The target is a DUF3783 domain-containing protein from Eubacteriales, or possibly one domain of it. Its binding site combines helices, strands and loops, with greasy side chains lying among charged ones.

Target sequence: MREMVLYYNTVQNPNVAKLKGVLVRMGVRIKNITPEQVTQTVGYLAGIEGYPESEIPEVLPVIEEEMLVMRGFTSRRMDELLMNLRKAGVPKIALKAVVTESNCGWSFYHLYEEIREEHKKMSL

The starting design was a 74-residue minibinder: NIEEFLSKKFSPKQREFILKQIKDLPEPAAIALASGQPPDGLQARIYAADMLLDKGMSPQDFFKKLEEIEKAEQ

A model of the two together, with the target as the first chain:
């Protein structure tokens, strides 16, 4: 399985280039997720067979937070990515996840809701 | 609870080290880190790695130290 990051960000800042530079140096594929894609399944966005494109609703829910979702990483490679982002001066991204068989069928927005709630509980 | 989990798996010296490193982690993250296998707690494992790195300790060094303590106690 090739390593891939699904990256969601709606704010231009210089850290995006640093983050992408780290991913390129590590040989990790980058998939930029757009606001129009948030109702697609995680599996579709990650390019996994068996997850067809979904119809886009007239009213799209909004994600206003940066997200970094990893596919095909071992724990060791995840730890390496986190360390390399710090070394490059990229601020910690609060909402991070791994693609699993359990969440492949979730919409990207549903994944956002789940990890936002978990991060909130972990923060305080 | 975390102390009960640790007592089943780790020696007293290993537990002392682990508890020092995880004192500020939520229990799910602490368990995910200490288990070495994060099957259901992958996000908890990510948070634990981030917290260790914030303290200046890589997850690799954390696990290396546990192994060193175990070998010293043989």
């Amino acid at each position: 399985m090739r390593e891939m990051v699904l990256y969601y960000n709606t704010v231009q800042n210089p850290n995006v280039a640093k983050l992408k530079g780290v991913l390129v140096r590590m040989g990790v594929r980058i998939k930029n997720i757009t606001p129009e894609q948030v109702t697609q399944t995680v599996g579709y966005l990650a390019g996994i067979e068996g997850y067809p494109e979904s119809e886009i609703p007239e009213v799209l829910p909004v994600i206003e937070e940066e997200m970094l979702v990893m596919r095909g990483f071992t724990s060791r490679r995840m730890d390496e990515l986190l360390m390399n982002l710090r070394k490059a001066g990229v601020p910690k991204i609060a909402l991070k996840a791994v693609v699993t068989e359990s969440n492949c069928g979730w919409s990207f927005y549903h994944l956002y809701e789940e990890i936002r709630e978990e991060h909130k509980k972990m923060s305080l | 609870n975390i102390e009960e989990f640790l007592s089943k798996k780790f020696s007293p010296k290993q537990r002392e080290f682990i508890l020092k490193q995880i004192k500020d982690l939520p229990e799910p993250a602490a368990i995910a880190l200490a288990s070495g296998q994060p099957p259901d707690g992958l996000q908890a494992r990510i948070y634990a790695a981030d917290m260790l790195l914030d303290k200046g300790m890589s997850p690799q060094d954390f696990f290396k130290k546990l192994e060193e303590i175990e070998k010293a106690e043989q």

All structures here are models, and it was computation, not measurement, that judged whether a change strengthened, weakened or preserved binding.

The binder met the site mainly through its fourth helix. Its Leu42, Ile46 and Leu53 lay against a largely hydrophobic surface that included the target's Met70, Met78, Leu82, Met83 and Val98. Binder Arg45 paired with target Asp79, while binder Asp50 and Asp54 faced the target's basic cluster of Arg86, Lys92 and Lys96. Binder Pro26 and Tyr47 rested on target Met122. This design was the first running best.

## Variant 1: P59S

The P59S variant was predicted to bind the target about as well as the starting design. Pro59, in the binder's fifth helix, had leaned on target Asp79. Serine kept that contact and added a hydrogen bond, perhaps worth little where water competes for the same groups. The change was not kept.

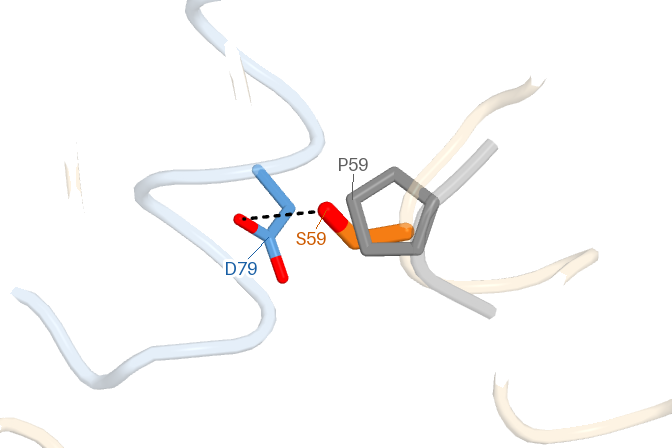
P59S beside target Asp79, with the old side chain in gray, the new one in orange and the target's residues in blue. The close-ups each come from a single predicted structure, whose polar contacts are dashed; only those that persist from model to model count as bonds in the text.

## Variant 2: Y47I and D50R

The Y47I and D50R variant showed greatly reduced predicted binding. Binder Tyr47 had covered target Met122, and Asp50 had formed salt bridges with target Arg86 and Lys96. The variant could not be placed reliably on the target. Arginine facing that positive cluster plausibly caused repulsion, though the isoleucine may have contributed.

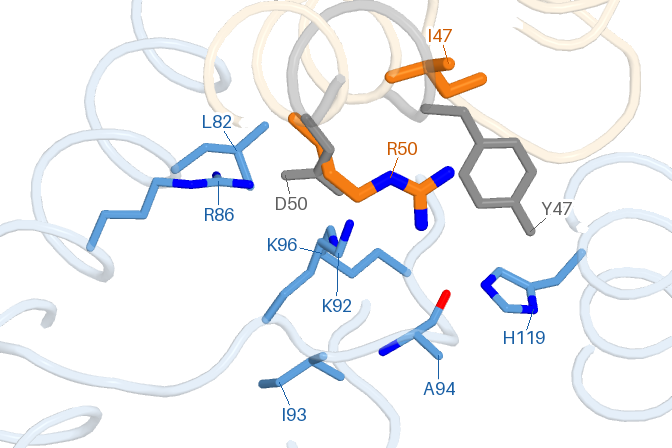
D50R and Y47I laid onto the earlier pose, with target residues including Arg86, Lys92, Lys96 and His119.

## Variant 3: L25F and P38V

The modelled outcome of L25F and P38V was an improvement. Both are binder loop positions, and only Pro38 had even grazed the target, at Ser75. Neither new side chain made lasting contact, although binder Ile46 gained packing against target Val98. The benefit may have been indirect, and both changes entered the running best.

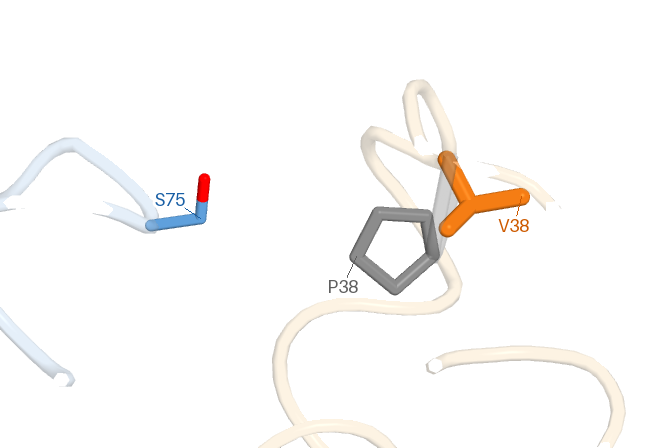
P38V near target Ser75.

## Variant 4: P39A

Carrying P39A, the binder was predicted to be weaker than the running best. Neither proline nor alanine at this loop position touched the target consistently, so contacts do not explain the loss. Proline's ring restricts the backbone and may have helped shape the approach to the fourth helix.

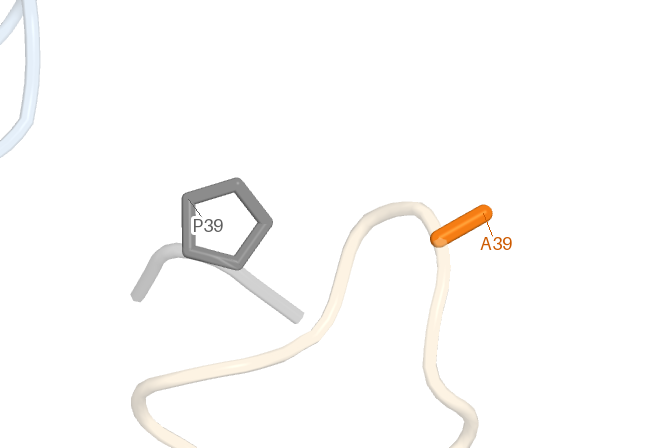
P39A, with the old binder laid onto the new pose and no target residue close enough to draw.

## Variant 5: P28I

The P28I variant was expected to bind the target less well. Isoleucine, in the binder's third helix, met target Met122 just as proline had. However, binder Pro26 lost Met122 and Tyr47 lost target His119, while Arg45 picked up target Ser75. The branched side chain may have nudged the binder into a poorer fit.

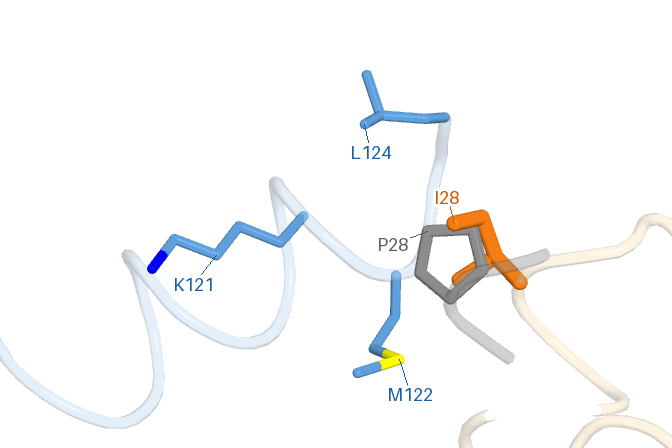
P28I near target Lys121, Met122 and Leu124, with the old binder laid onto the new pose.

## Variant 6: I2A and F5Y

The I2A and F5Y variant showed reduced binding in the model. Both positions lie in the binder's first helix and had no stable target contact before or after. The interface offers no explanation, though a smaller side chain and an added hydroxyl could have disturbed the binder's own packing.

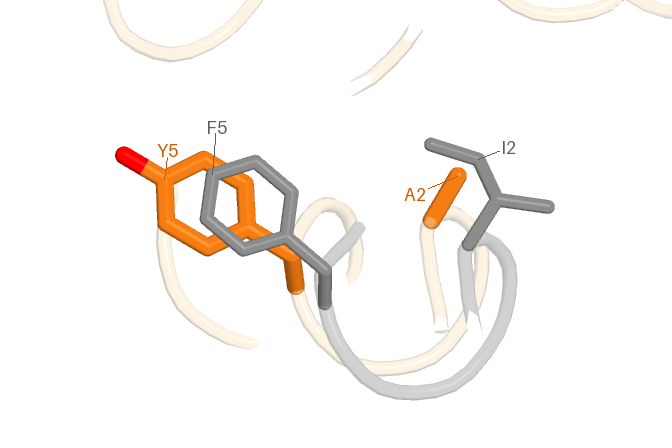
I2A and F5Y, with no target residue close enough to draw.

## Variant 7: Q37N and G41N

For Q37N and G41N, the computed outcome was better engagement of the target. In the loop before the binder's fourth helix, Asn37 made a backbone hydrogen bond to target Ser75 that Gln37 had lacked. Asn41, like the glycine, stayed clear of the target, and binder Ile46 lost target Val98. The loop may have settled more favorably, but neither change can take sole credit. Both were carried forward.

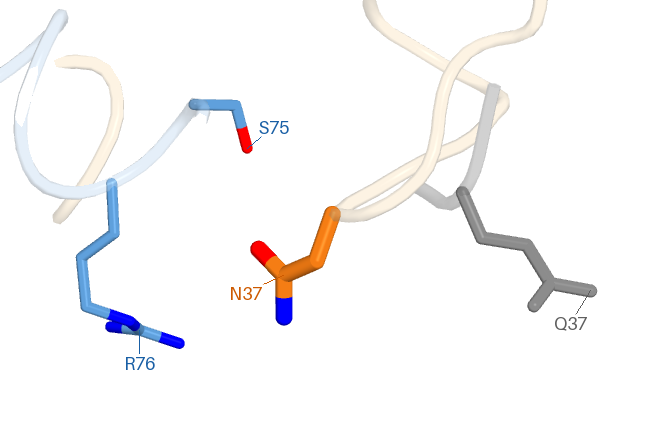
Q37N near target Ser75 and Arg76, with the old binder laid onto the new pose.

## Variant 8: P26W and L42F

With P26W and L42F, the binder was predicted to be far weaker than the running best. Phe42 kept leucine's contacts with target Met78 and Val98 and extended to Thr74 and Ser75. Trp26, however, gave up proline's place on target Met122 and only brushed Leu124. Binder Pro28 also lost Met122, and Tyr47 lost target His119, suggesting that this edge of the interface had been pried loose.

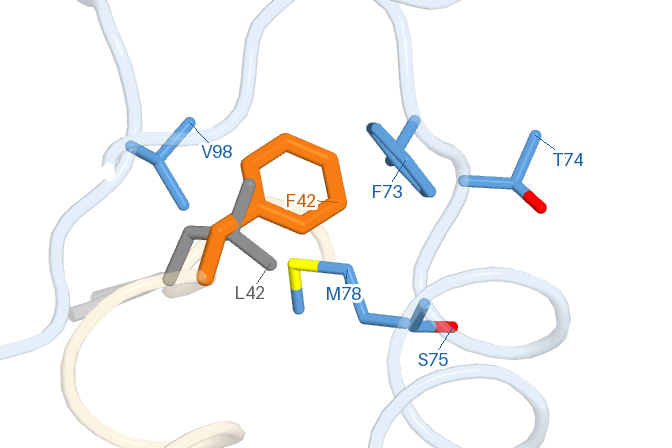
L42F among target Phe73, Thr74, Ser75, Met78 and Val98.

## Variant 9: R45S and Y47L

The R45S and Y47L variant was modelled as binding much worse. Binder Arg45 had lain against target Met78 and formed a salt bridge with Asp79, whereas serine scarcely reached Met78. Leu47 retained target Met122 but lost tyrosine's hydrogen bond to Glu118 and its packing against Glu118 and His119. Either loss could have mattered.

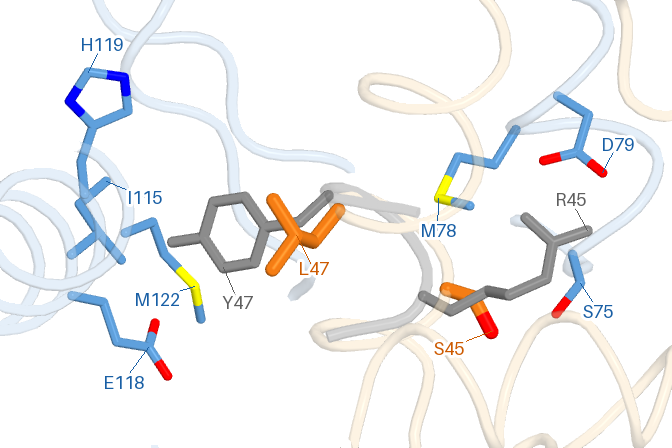
R45S and Y47L with target residues including Met78, Asp79, Glu118, His119 and Met122.

## Variant 10: D50I and D54E

The D50I and D54E variant showed a steep drop in predicted binding, and no trustworthy bound arrangement emerged. The binder's two aspartates had engaged target Arg86, Lys92 and Lys96. Glutamate preserves the charge at position 54, but isoleucine at 50 offers those basic residues no partner, making it the likelier cause.

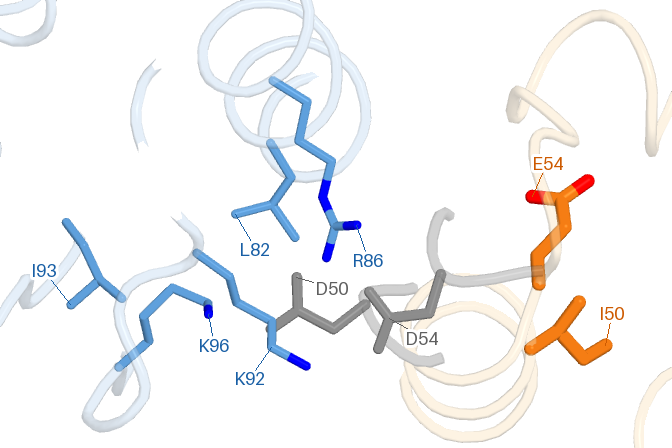
D50I and D54E laid onto the earlier pose, with target residues including Arg86, Lys92 and Lys96.

## Variant 11: D50N and S58G

The computed result of D50N and S58G was a large loss. Asn50 still touched target Lys92, but the salt bridges to Arg86 and Lys96 and the backbone hydrogen bond to Arg86 disappeared. Gly58 shed serine's marginal contact with target Met83, and binder Ile46 lost target Met70. Asparagine is nearly aspartate's shape, which points toward the missing charge, though glycine's flexibility could also have hurt.

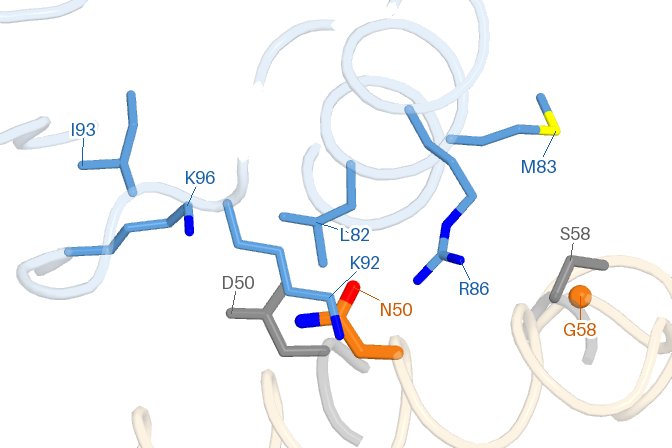
D50N and S58G with target residues including Met83, Arg86, Lys92 and Lys96.

## Variant 12: N37Q and M51Q

Carrying N37Q and M51Q, the binder was expected to perform much like the running best. Restored Gln37 kept the backbone hydrogen bond to target Ser75, so that bond did not require asparagine. Gln51 lost methionine's faint contact with target Met122, and binder Tyr47 moved its hydrogen bond from target Glu118 to the backbone of Met122. Neither change was kept.

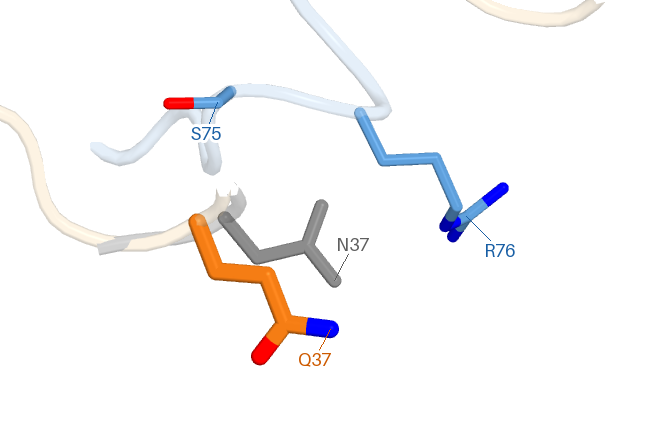
N37Q near target Ser75 and Arg76.

## Variant 13: L42V and S58D

The L42V and S58D variant was predicted to bind about equally well. The shorter Val42 held target Val98 but no longer reached Met78. In the binder's loop, Asp58 lay more fully against target Met83 than serine had, and nearby Gln60 gained a hydrogen bond to target Arg76. Gains and losses may have balanced, and the running best stood.

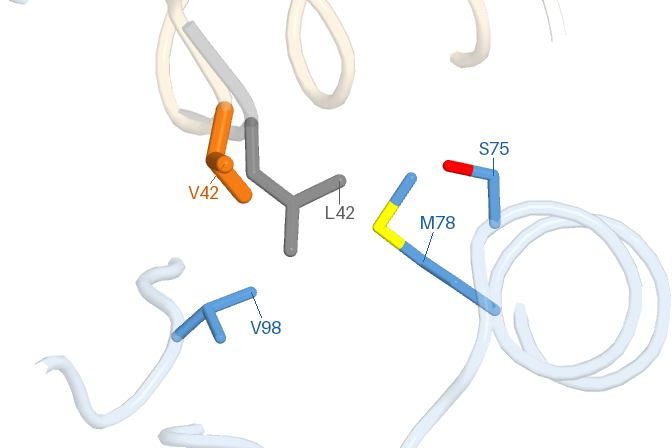
L42V with target Ser75, Met78 and Val98.

## Variant 14: Y47S and M51F

The Y47S and M51F variant showed essentially unchanged predicted binding. Ser47 still touched target Met122 but lost Glu118 and His119. One helical turn away, Phe51 settled against Met122, which methionine had only skimmed. The new ring may have compensated for the old one, or tyrosine's extra contacts may have been worth little. The pair was not adopted.

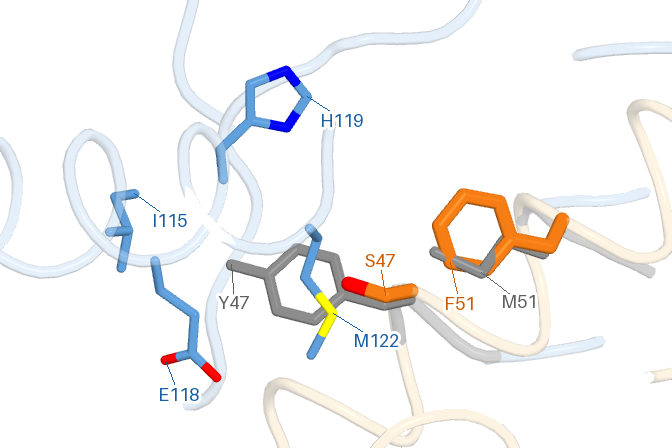
Y47S and M51F with target Ile115, Glu118, His119 and Met122.

## Variant 15: Y47F and D50E

For Y47F and D50E, the modelled outcome was no real change, and the running best stayed. Phe47 preserved the packing against target Glu118, His119 and Met122 without the hydrogen bond. Glu50 kept the salt bridges to target Arg86 and Lys96 and also touched Leu82. Negative charge at position 50 therefore seemed to matter more than exact length.

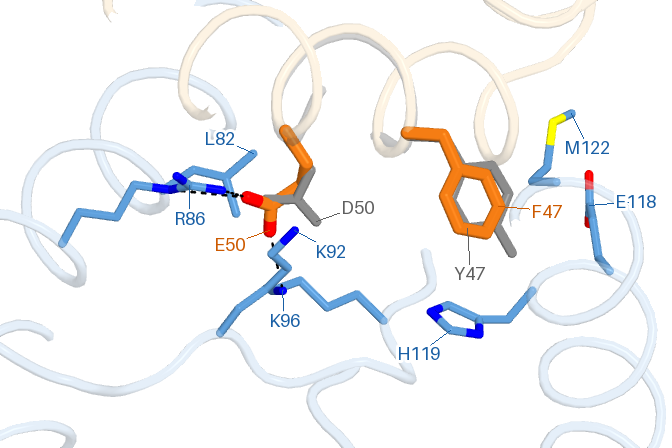
D50E and Y47F with target residues including Arg86, Lys96, Glu118 and Met122.

## Variant 16: L42F and Y47W

With L42F and Y47W, the binder was predicted to be on a par with the running best, which it did not replace. Phe42 added target Ser75 to Met78 and Val98, while Trp47 kept target His119 and Met122 but lost Glu118. Since Phe42 was tolerated here, P26W became the likelier source of the loss in variant 8.

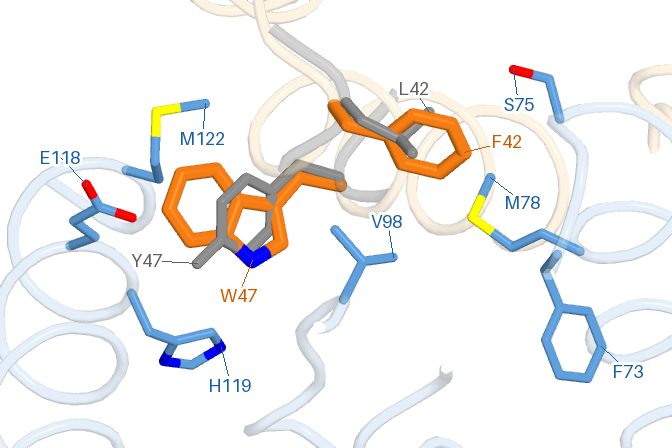
Y47W and L42F with target residues including Met78, Val98, His119 and Met122.

## Variant 17: P26G and L53Y

The P26G and L53Y variant was computed to bind far worse. Gly26 lost proline's contact with target Met122. Leu53 had nestled against target Leu82, Met83 and Arg86, but tyrosine retained only Arg86, and binder Asp50 lost its salt bridge and hydrogen bond to that arginine. The larger ring may have disrupted this patch, although a looser loop at position 26 could share the blame.

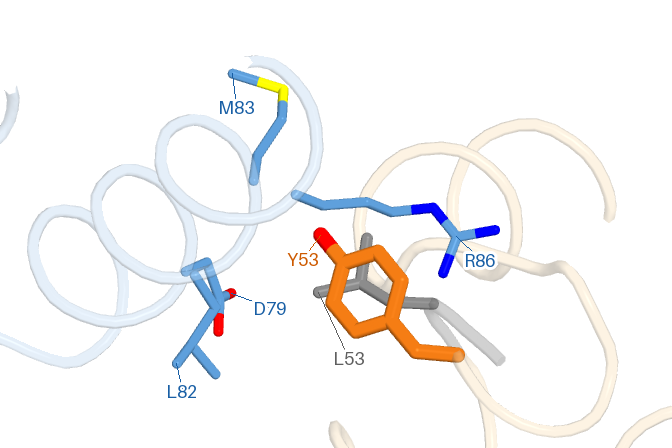
L53Y with target Asp79, Leu82, Met83 and Arg86.

## Variant 18: V38K

The V38K variant showed improved predicted binding. Valine had made no regular target contact, and lysine only grazed target Ser75. Elsewhere, binder Pro39 came to rest on Ser75 and Gln60 on target Met83, while Tyr47 lost target His119. Lysine suits exposure to water and may have helped the loop sit closer. It joined the running best.

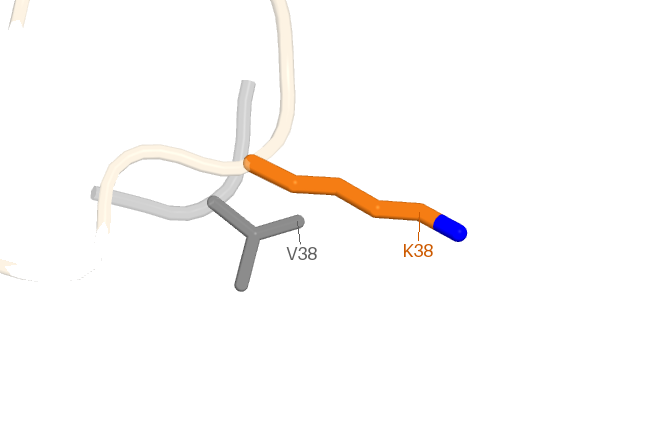
V38K, with no target residue close enough to draw.

## Variant 19: D50L and M51I

The predicted outcome of D50L and M51I was a severe loss, with no dependable placement on the target. Binder Met51 had only a glancing contact with target Met122 to lose. Leucine at 50, by contrast, removed the acid that had paired with target Arg86 and Lys96, and was probably the main cause.

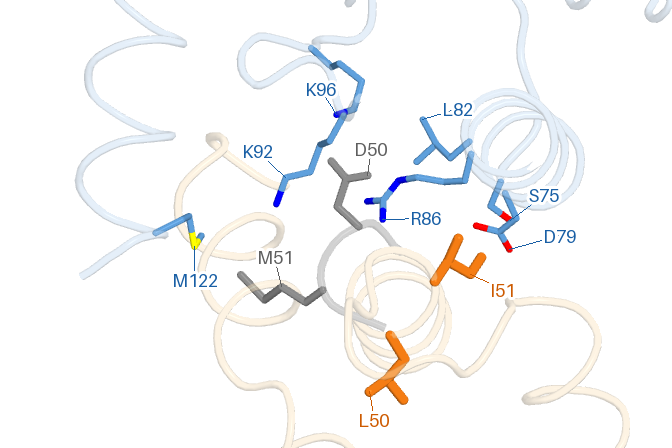
D50L and M51I laid onto the earlier pose, with target residues including Arg86, Lys92, Lys96 and Met122.

## What the target wants from a binder

The best design overall was variant 18, which differed from the start by L25F, Q37N, P38K and G41N. It was predicted to bind far better than the starting design, with a confidently modelled interface.

Final sequence: NIEEFLSKKFSPKQREFILKQIKDFPEPAAIALASGNKPDNLQARIYAADMLLDKGMSPQDFFKKLEEIEKAEQ

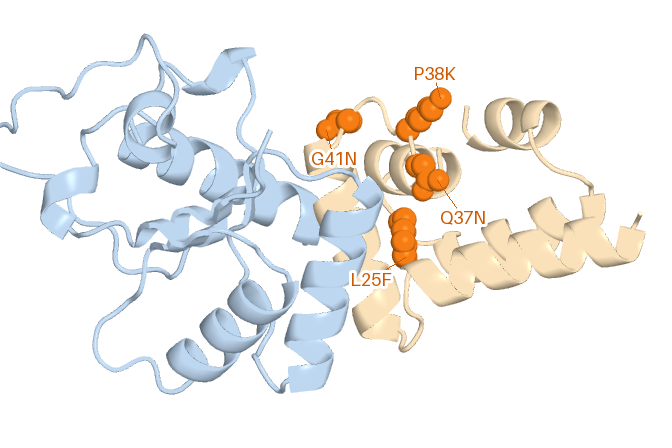
The final complex, with the target in pale blue, the binder in pale orange and the side chains that differ from the start as orange spheres.

The predictions favored, above all, an acid at binder position 50, facing target Arg86 and Lys96, with Asp54 alongside engaging Arg86 and Lys92. Aspartate or glutamate served at 50. Every variant with a neutral or positive residue there fared far worse, although each also carried a second change.

Along the same helix, the favored designs kept Ile46 against target Met70 and Met78, Leu53 against Leu82 and Met83, and Arg45 paired with Asp79. Ile46 was never varied, and replacements at 45 and 53 came only in pairs, both with large predicted losses. Binder position 42 accepted hydrophobic side chains from valine to phenylalanine near target Val98. Position 47, over target Met122, accepted other aromatic rings, and even serine when accompanied by Phe51.

The predictions also favored keeping the binder's prolines at 26, 28 and 39 and leaving its first helix alone. All the retained changes lay in loops, with little direct target contact. The modelled gains thus came from adjusting those loops, especially the one near target Ser75, while preserving the charged and hydrophobic face of the fourth helix.